Mutating an antibody Fv against a cold shock domain protein

The target is a cold shock domain-containing protein from Gammaproteobacteria: MEDPEYYKGIINTYNHLKGFGFIRREKGKDVFFFFEDFIERNANITIGDTVKFIIEKKPKGPRAFKIEVVSGIDQH

The starting Fv, with heavy (HC) and light (LC) chains each numbered sequentially, is the first parent: VH: QVQLVQSGAEVKKPGASVKVSCKAFGYTFTAYYMHWVRQAPGQGLEWVGWIFVIVGLTNYAQKFQGRVTMTRDTSISTAYMELSRLRSDDTAVYYCARENKEGRELSIWGQGTMVTVSS VL: DIQMTQSPSSVSASVGDRVTIACRASESIDDFLNWYQQRPGKAPQLLIYAASNLHSGVPSRFSGSGSGTDFTLTINSLQPEDFATYYCQQSYDNLYTFGGGTKLEIK

Folding the sequences together gives this model.
């Protein structure tokens, strides 16, 4: 079936200078991430990509971890 | 001045398609989600869907899935909504509306486009 | 899907009256609730976002309250321009559901 802790969302914003962004999820508040939170070390972080991830609650709000692109989009 | 200006009224026969345009002025078009909302005569507001303008990603209400297509042309700051296989109960005013970044509210609305579907 | 129930469907009131309009969500939407005003023949206009924040330029006689599932819009001391239809809308999920509307008529 589905992974009990995995969520899906859309990369909504990304600040290239500071290396952080937000994921718009299906319900609720946007989820913060750092570029380091991607499983792939050199991931190309593209606004609009559909990703899957886990959420950990942090003092400042939810944060995404183990982020993977799940779309089959061809990247040229 | 921030504003959204929509194309003019349309009269269509059942089974046809309609494409409504929404031109944005006074703000960075690609920075926002654009929504489409309709209102049948004497009825309430009904959300149709949104387009994430920067990449063209869309999300539609289930009722319209398979009949609606939302697109945009960033070179002329214009969003489009096309509704196919029209029927009489698609008669409505169709609005475009820009989502704000905070709270996901629709703060800027177009003037509306009347689409009449009649035999 | 999140259903939004608005009540009453219509209300008659006089200038100077205080009116309260209710909106209920079928599941918790935190504070992701917006209110719109629509005058006859016009596009809707944003009044309140995130349950209780007045949109720029909205008179202070309008107020919103609530969180979770139960929300209210209150208009203190009605003015002639306030006779319109009012809609709530959830923005919690990607479906942006509207309430059925409340028509505010002059008595």
């Amino acid at each position: 079936m589905e992974d009990p802790e995995y969520y899906k969302g859309i990369i909504n914003t990304y600040n290239h200078l500071k290396g952080f962004g937000f994921i718009r999820r299906e319900k609720g508040k946007d989820v913060f991430f750092f570029f380091e939170d991607f499983i792939e070390r050199n991931a190309n972080i593209t606004i609009g990509d559909t990703v899957k991830f886990i959420i950990e609650k942090k003092p400042k709000g939810p944060r995404a971890f183990k982020i993977e692109v799940v779309s089959g989009i061809d990247q040229h | 001045q921030v504003q959204l200006v929509q194309s003019g009224a349309e009269v269509k026969k059942p089974g046809a398609s309609v494409k409504v345009s929404c031109k944005a002025f006074g703000y960075t078009f690609t920075a926002y989600y654009m929504h489409w909302v309709r209102q049948a005569p004497g009825q309430g507001l009904e959300w149709v869907g949104w387009i994430f303008v920067i990449v063209g990603l869309t999300n539609y209400a289930q009722k319209f899935q398979g009949r609606v297509t939302m697109t945009r042309d960033t070179s002329i700051s214009t969003a489009y909504m096309e509704l196919s296989r029209l029927r009489s109960d698609d008669t409505a005013v169709y609005y475009c509306a820009r989502e704000n970044k905070e709270g996901r509210e629709l703060s800027i609305w177009g003037q509306g486009t009347m689409v009449t579907v009649s035999s | 899907d999140i259903q939004m129930t608005q009540s009453p469907s219509s209300v008659s009131a006089s200038v100077g009256d205080r009116v309260t309009i209710a909106c209920r969500a079928s599941e918790s939407i935190d504070d992701f609730l917006n209110w719109y005003q629509q005058r006859p023949g016009k596009a809707p206009q944003l009044l309140i976002y995130a349950a209780s924040n007045l949109h720029s330029g909205v008179p202070s006689r309008f107020s919103g309250s609530g969180s979770g599932t139960d929300f209210t819009l209150t208009i203190n001391s009605l003015q002639p321009e306030d006779f319109a239809t009012y809609y709530c809308q959830q923005s919690y999920d990607n479906l942006y559901t509207f309430g059925g509307g409340t028509k505010l008529e002059i008595k």

All structures and binding outcomes here come from prediction, and none from measurement.

1. Problem: HC Tyr33 hydrogen-bonds to target Asn12 and rests against it and Arg24. HC Arg104 lies against that same arginine, bonds to the target's Gly28 backbone and salt-bridges its Asp30. What follows from mutating HC tyrosine 33 to tryptophan and HC arginine 104 to glycine? Solution: Computed binding goes down sharply, and the parent stays. No reliable complex is predicted, so contacts cannot show which mutation is responsible.

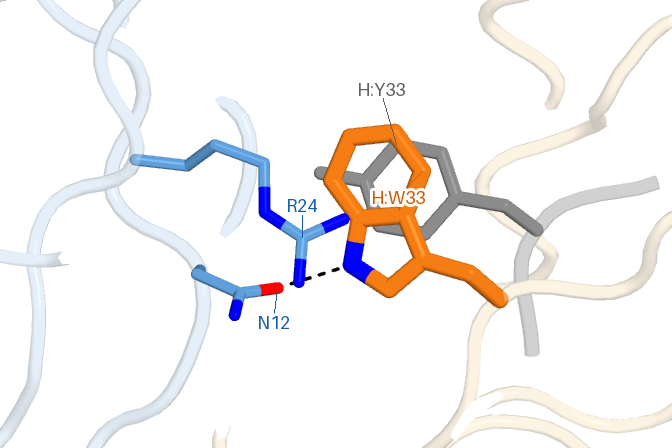
HC tyrosine 33 to tryptophan, with the old side chain gray, the new one orange, and target Asn12 and Arg24 blue. Each close-up shows one of several predicted models, with close polar atoms joined by dashes; the text follows the consensus of the predictions, so the two can differ.

2. Problem: HC Ala31 has no lasting target contact, while HC Tyr33 meets target Asn12 and Arg24. How do HC alanine 31 to serine and HC tyrosine 33 to phenylalanine fare? Solution: The mutant scores about level with the parent, which is retained. HC Ser31 stays unengaged, and HC Phe33 keeps only target Arg24. HC Lys101 now bonds to target Asn12, perhaps compensating for the missing hydroxyl, and HC Arg104 trades its salt bridge for a bond to the target's Arg25 backbone.

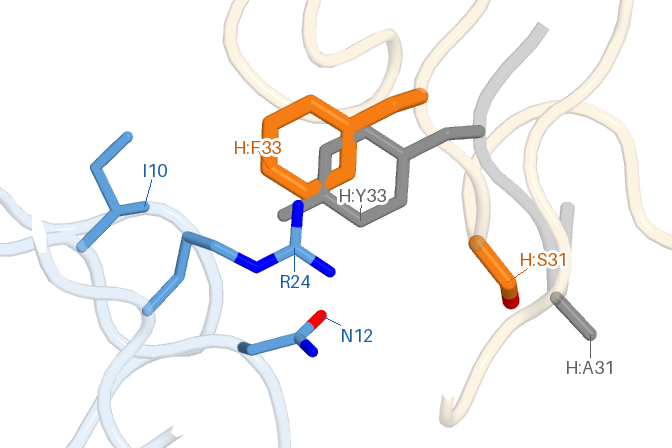
HC alanine 31 to serine and tyrosine 33 to phenylalanine, with target Ile10, Asn12 and Arg24.

3. Problem: HC Val55, in CDR-H2, sits against target Gly48. What does HC valine 55 to asparagine do? Solution: The mutant comes out ahead in the prediction and becomes the parent. Asparagine keeps the contact and adds a hydrogen bond to the Gly48 backbone. Glycine leaves its backbone accessible, which probably suits a small amide.

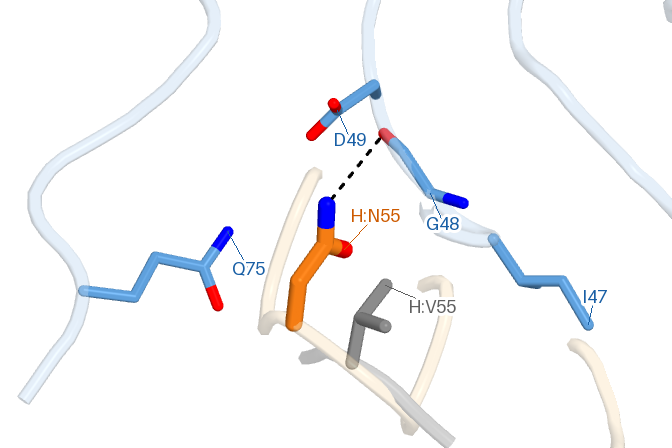
HC valine 55 to asparagine, with target Ile47, Gly48 and Asp49.

4. Problem: HC Phe52 covers target Ile10, Ile47 and Gly48, and HC Glu99 salt-bridges target Arg24. What about HC phenylalanine 52 to aspartate with HC glutamate 99 to aspartate? Solution: The pair scores far below the parent and is dropped. The model finds no dependable placement. A charge facing isoleucines and a shorter reach to the arginine could each contribute.

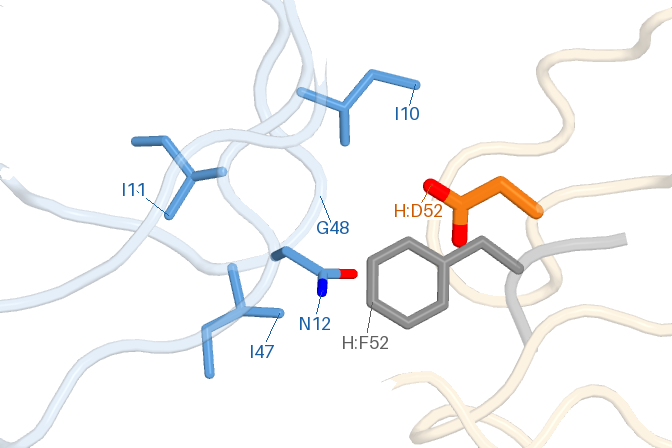
HC phenylalanine 52 to aspartate, with target Ile10, Ile47 and Gly48.

5. Problem: In CDR-L3, LC Asn94 bonds backbone to backbone with target Glu26, and LC Tyr96 hydrogen-bonds to target Arg24. What comes of LC asparagine 94 to proline plus LC tyrosine 96 to valine? Solution: Computed binding falls steeply, leaving the parent in place. The modelled complex is uncertain, but proline lacks a backbone NH and valine a hydroxyl, so either bond may be lost.

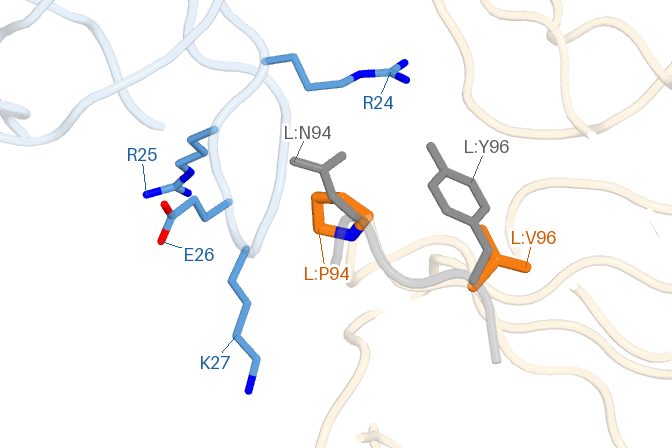
LC asparagine 94 to proline and tyrosine 96 to valine, with target Arg24 through Lys27.

6. Problem: LC Tyr92 lies across target Lys27 and Gly28, sharing a backbone hydrogen bond with the glycine. Where does LC tyrosine 92 to aspartate land? Solution: It comes out behind in the prediction and is set aside. Aspartate keeps the backbone bond, salt-bridges target Lys27 and adds a bond to Gly28, while LC Ser28 also bonds to that lysine. Packing against the glycine disappears, however, and seems to outweigh these polar gains.

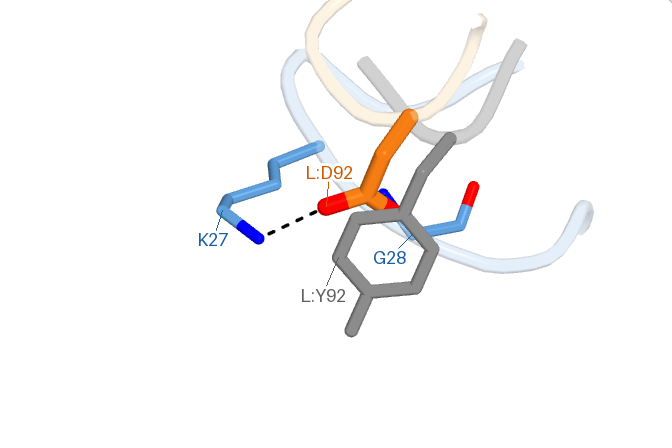
LC tyrosine 92 to aspartate, with target Lys27 and Gly28.

7. Problem: With the parent's ring still over target Lys27 and Gly28, how does LC tyrosine 92 to leucine compare? Solution: It scores below the parent, so tyrosine stays. Leucine retains the lysine contact and the backbone bond but, like aspartate, no longer lies against the glycine. A flat ring probably covers that stretch best.

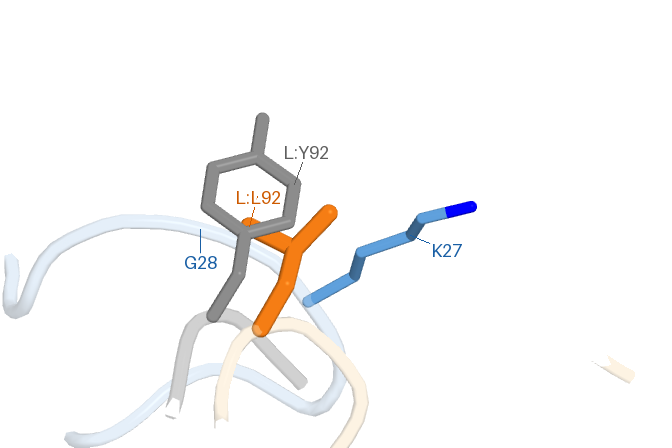
LC tyrosine 92 to leucine, with target Lys27 and Gly28.

8. Problem: HC Asn55 bonds to target Gly48, and HC Arg104 links target Gly28 and Asp30. What results from HC asparagine 55 to threonine and HC arginine 104 to lysine? Solution: Computed binding goes down a long way, and neither is kept. Threonine touches target Gly48 and Ile73 without the hydrogen bond. Lysine loses both links yet remains against the positive target Arg24, and HC Trp50 leaves target Ile10. The lost polar bonds likely matter, though the mutations cannot be judged separately.

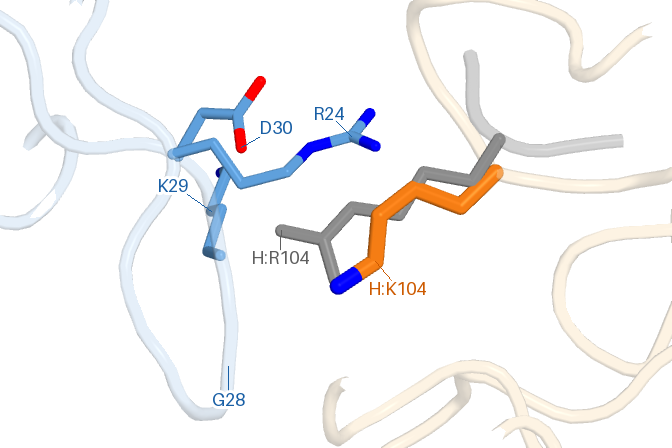
HC arginine 104 to lysine, with target Arg24, Gly28 and Asp30.

9. Problem: HC Phe52 contacts target Ile10, Ile47 and Gly48, while HC Arg104 holds target Gly28 and Asp30. How does HC phenylalanine 52 to valine with HC arginine 104 to tryptophan perform? Solution: The mutant finishes far behind in the prediction, and the parent stands. No trustworthy structure emerges. Reduced hydrophobic coverage and a missing positive charge are both plausible causes.

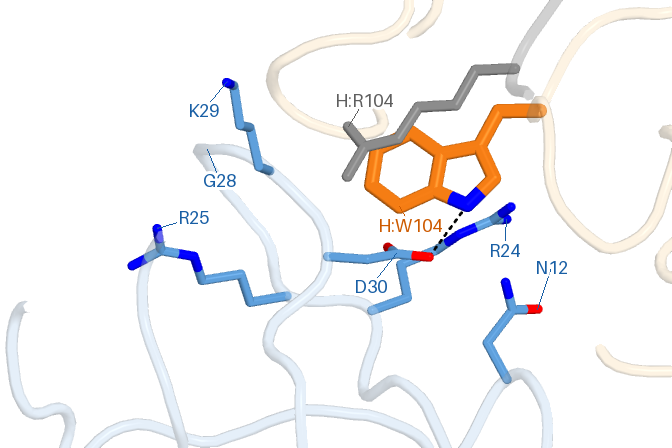
HC arginine 104 to tryptophan, with target Arg24, Gly28 and Asp30.

10. Problem: HC Ile54 leans on target Ile47, and HC Ser107, in CDR-H3, makes no consistent target contact. What is the effect of HC isoleucine 54 to valine and HC serine 107 to aspartate? Solution: Computed binding goes up, and both pass into the parent. Valine only grazes target Ile47 and Gly48, and the aspartate finds no regular partner on the target. The contacts do not explain the gain.

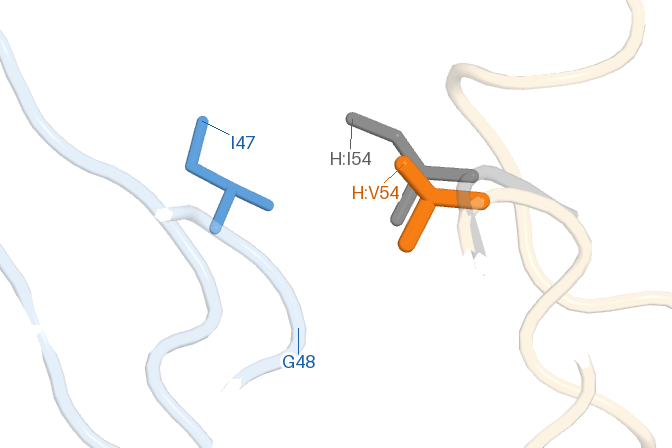
HC isoleucine 54 to valine, with target Ile47 and Gly48.

11. Problem: HC Phe52 spans target Ile10, Ile47 and Gly48, and LC Asp93 rests on target Lys27. What happens with HC phenylalanine 52 to methionine and LC aspartate 93 to asparagine? Solution: This mutant scores far below the parent and is discarded. Methionine misses target Ile47, while asparagine still touches the lysine. LC Phe32 gains contact with target Gly28, and LC Asn94 bonds to target Arg24. Losing the ring, the negative charge or both may account for the drop.

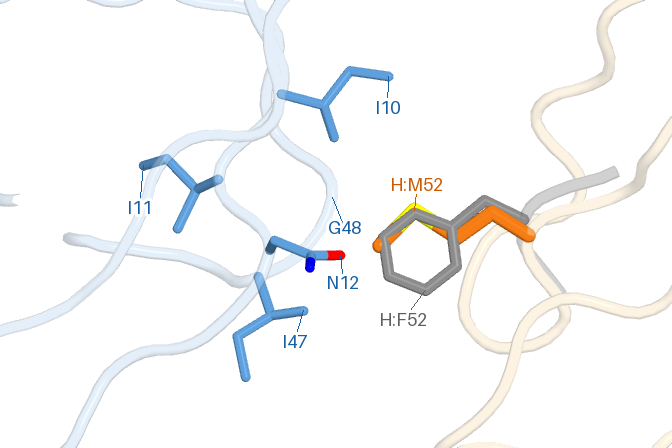
HC phenylalanine 52 to methionine, with target Ile10, Ile47 and Gly48.

12. Problem: HC Phe52 occupies the same patch, while LC Asn94 only brushes target Arg24, Arg25 and Glu26 in this parent. What do HC phenylalanine 52 to proline and LC asparagine 94 to aspartate bring? Solution: Computed binding drops heavily, so the parent is unchanged. The aspartate settles against target Glu26 with a backbone bond, but proline has no stable target contact. Despite some new contacts elsewhere, HC Trp50 and Leu57 lose target Ile10, and HC Tyr33 loses its bond to target Asn12. This suggests that the HC side of the interface loosens.

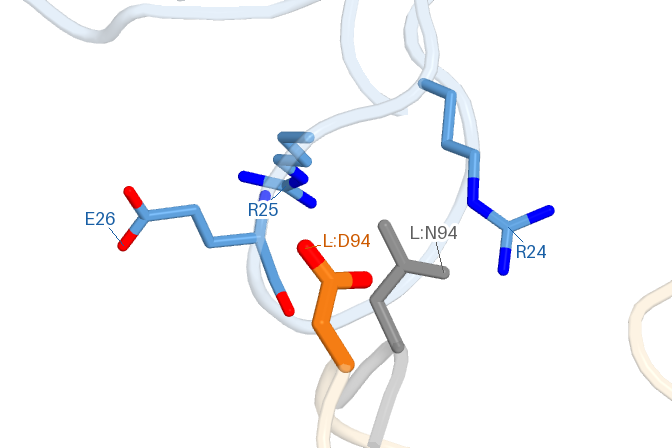
LC asparagine 94 to aspartate, with target Arg24, Arg25 and Glu26.

13. Problem: HC Asn55 touches target Gly48 and bonds to its backbone. How does HC asparagine 55 to tyrosine turn out? Solution: It comes out far behind in the prediction, and asparagine remains. There is no reliable complex to inspect, but the ring may be too bulky so close to the target backbone.

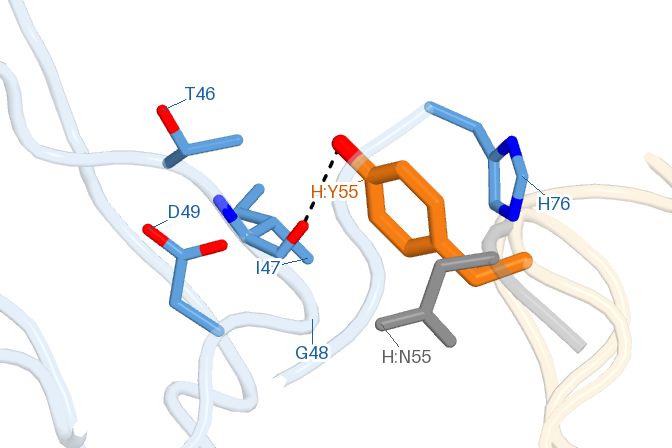
HC asparagine 55 to tyrosine, with target Ile47, Gly48 and Asp49.

14. Problem: HC Leu57 contacts target Ile10, and HC Arg104 meets target Arg24, Gly28 and Asp30. What of HC leucine 57 to aspartate together with HC arginine 104 to tryptophan? Solution: The mutant scores far below the parent, which carries on. Its placement is unresolved. Aspartate probably suits an isoleucine poorly, and tryptophan cannot replace a salt bridge.

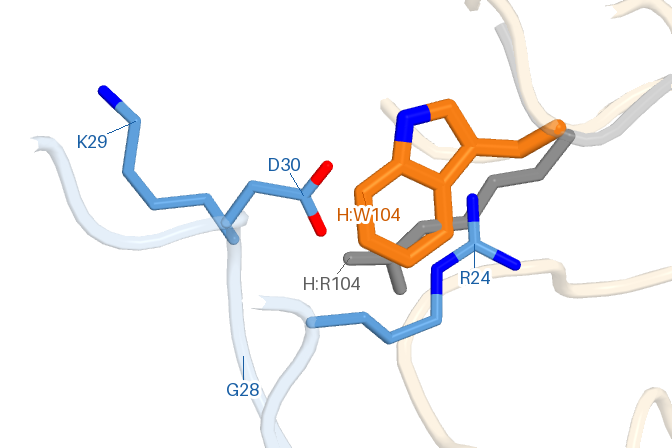
HC arginine 104 to tryptophan, laid onto the parent's pose, with target Arg24, Gly28 and Asp30.

15. Problem: HC Gly103 has no persistent target contact, and LC Asp93 touches target Lys27. What follows HC glycine 103 to serine and LC aspartate 93 to glutamate? Solution: The mutant scores above the parent and replaces it. Serine stays unengaged, while glutamate keeps the lysine contact and adds a salt bridge. HC Lys101 gains a backbone bond to target Asn12, and LC Asn94 bonds to target Arg24. Glutamate's longer reach is a plausible reason, though neither mutation is tested alone.

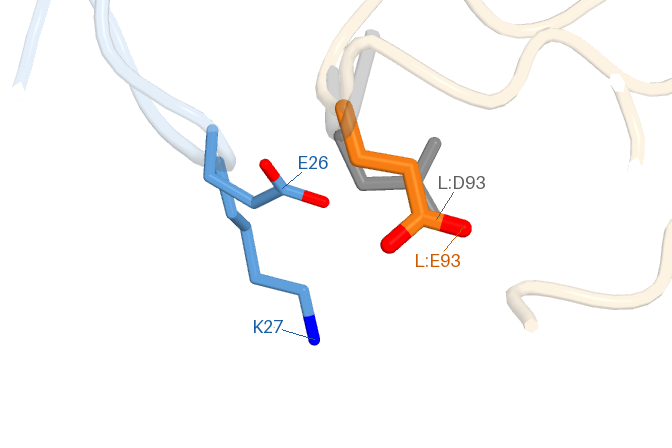
LC aspartate 93 to glutamate, with target Glu26 and Lys27.

Mutant 15 is the best design overall, far ahead of the start in predicted binding and with a confidently modelled interface. It carries HC Val54, Asn55, Ser103 and Asp107, plus LC Glu93.

Its sequence is: VH: QVQLVQSGAEVKKPGASVKVSCKAFGYTFTAYYMHWVRQAPGQGLEWVGWIFVVNGLTNYAQKFQGRVTMTRDTSISTAYMELSRLRSDDTAVYYCARENKESRELDIWGQGTMVTVSS VL: DIQMTQSPSSVSASVGDRVTIACRASESIDDFLNWYQQRPGKAPQLLIYAASNLHSGVPSRFSGSGSGTDFTLTINSLQPEDFATYYCQQSYENLYTFGGGTKLEIK

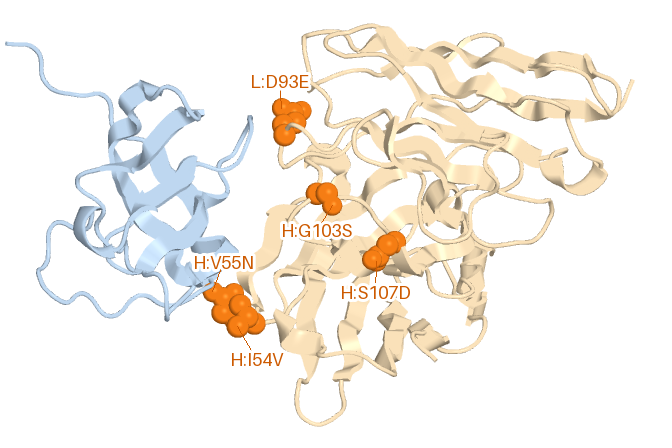
The whole final complex, with the target pale blue, the binder pale orange and side chains that differ from the start as orange spheres.

Over target Ile10, Ile47 and Gly48, the predictions favor a hydrophobic cluster: an aromatic ring at HC 52, supported by HC Trp50, Val54 and Leu57. Beside it, HC 55 does best with a small amide that bonds to the target backbone. Target Asn12 takes hydrogen bonds from HC Tyr33 or Lys101, and phenylalanine appears tolerable at HC 33.

From target Arg24 to Asp30, the predictions favor matched charges together with backbone contact. HC Glu99, LC Asn94 and LC Tyr96 engage target Arg24, LC Glu27 and Glu93 pair with target Lys27, LC Tyr92 covers target Gly28, and HC Arg104 reaches both that glycine and target Asp30.

The clearest things to avoid are a bulky ring at HC 55 and loss of the ring at LC 92, even in exchange for a salt bridge. Every mutant replacing HC Phe52 or Arg104 also falls far behind in the prediction, as does LC Pro94 with Val96, although that evidence comes entirely from paired mutations.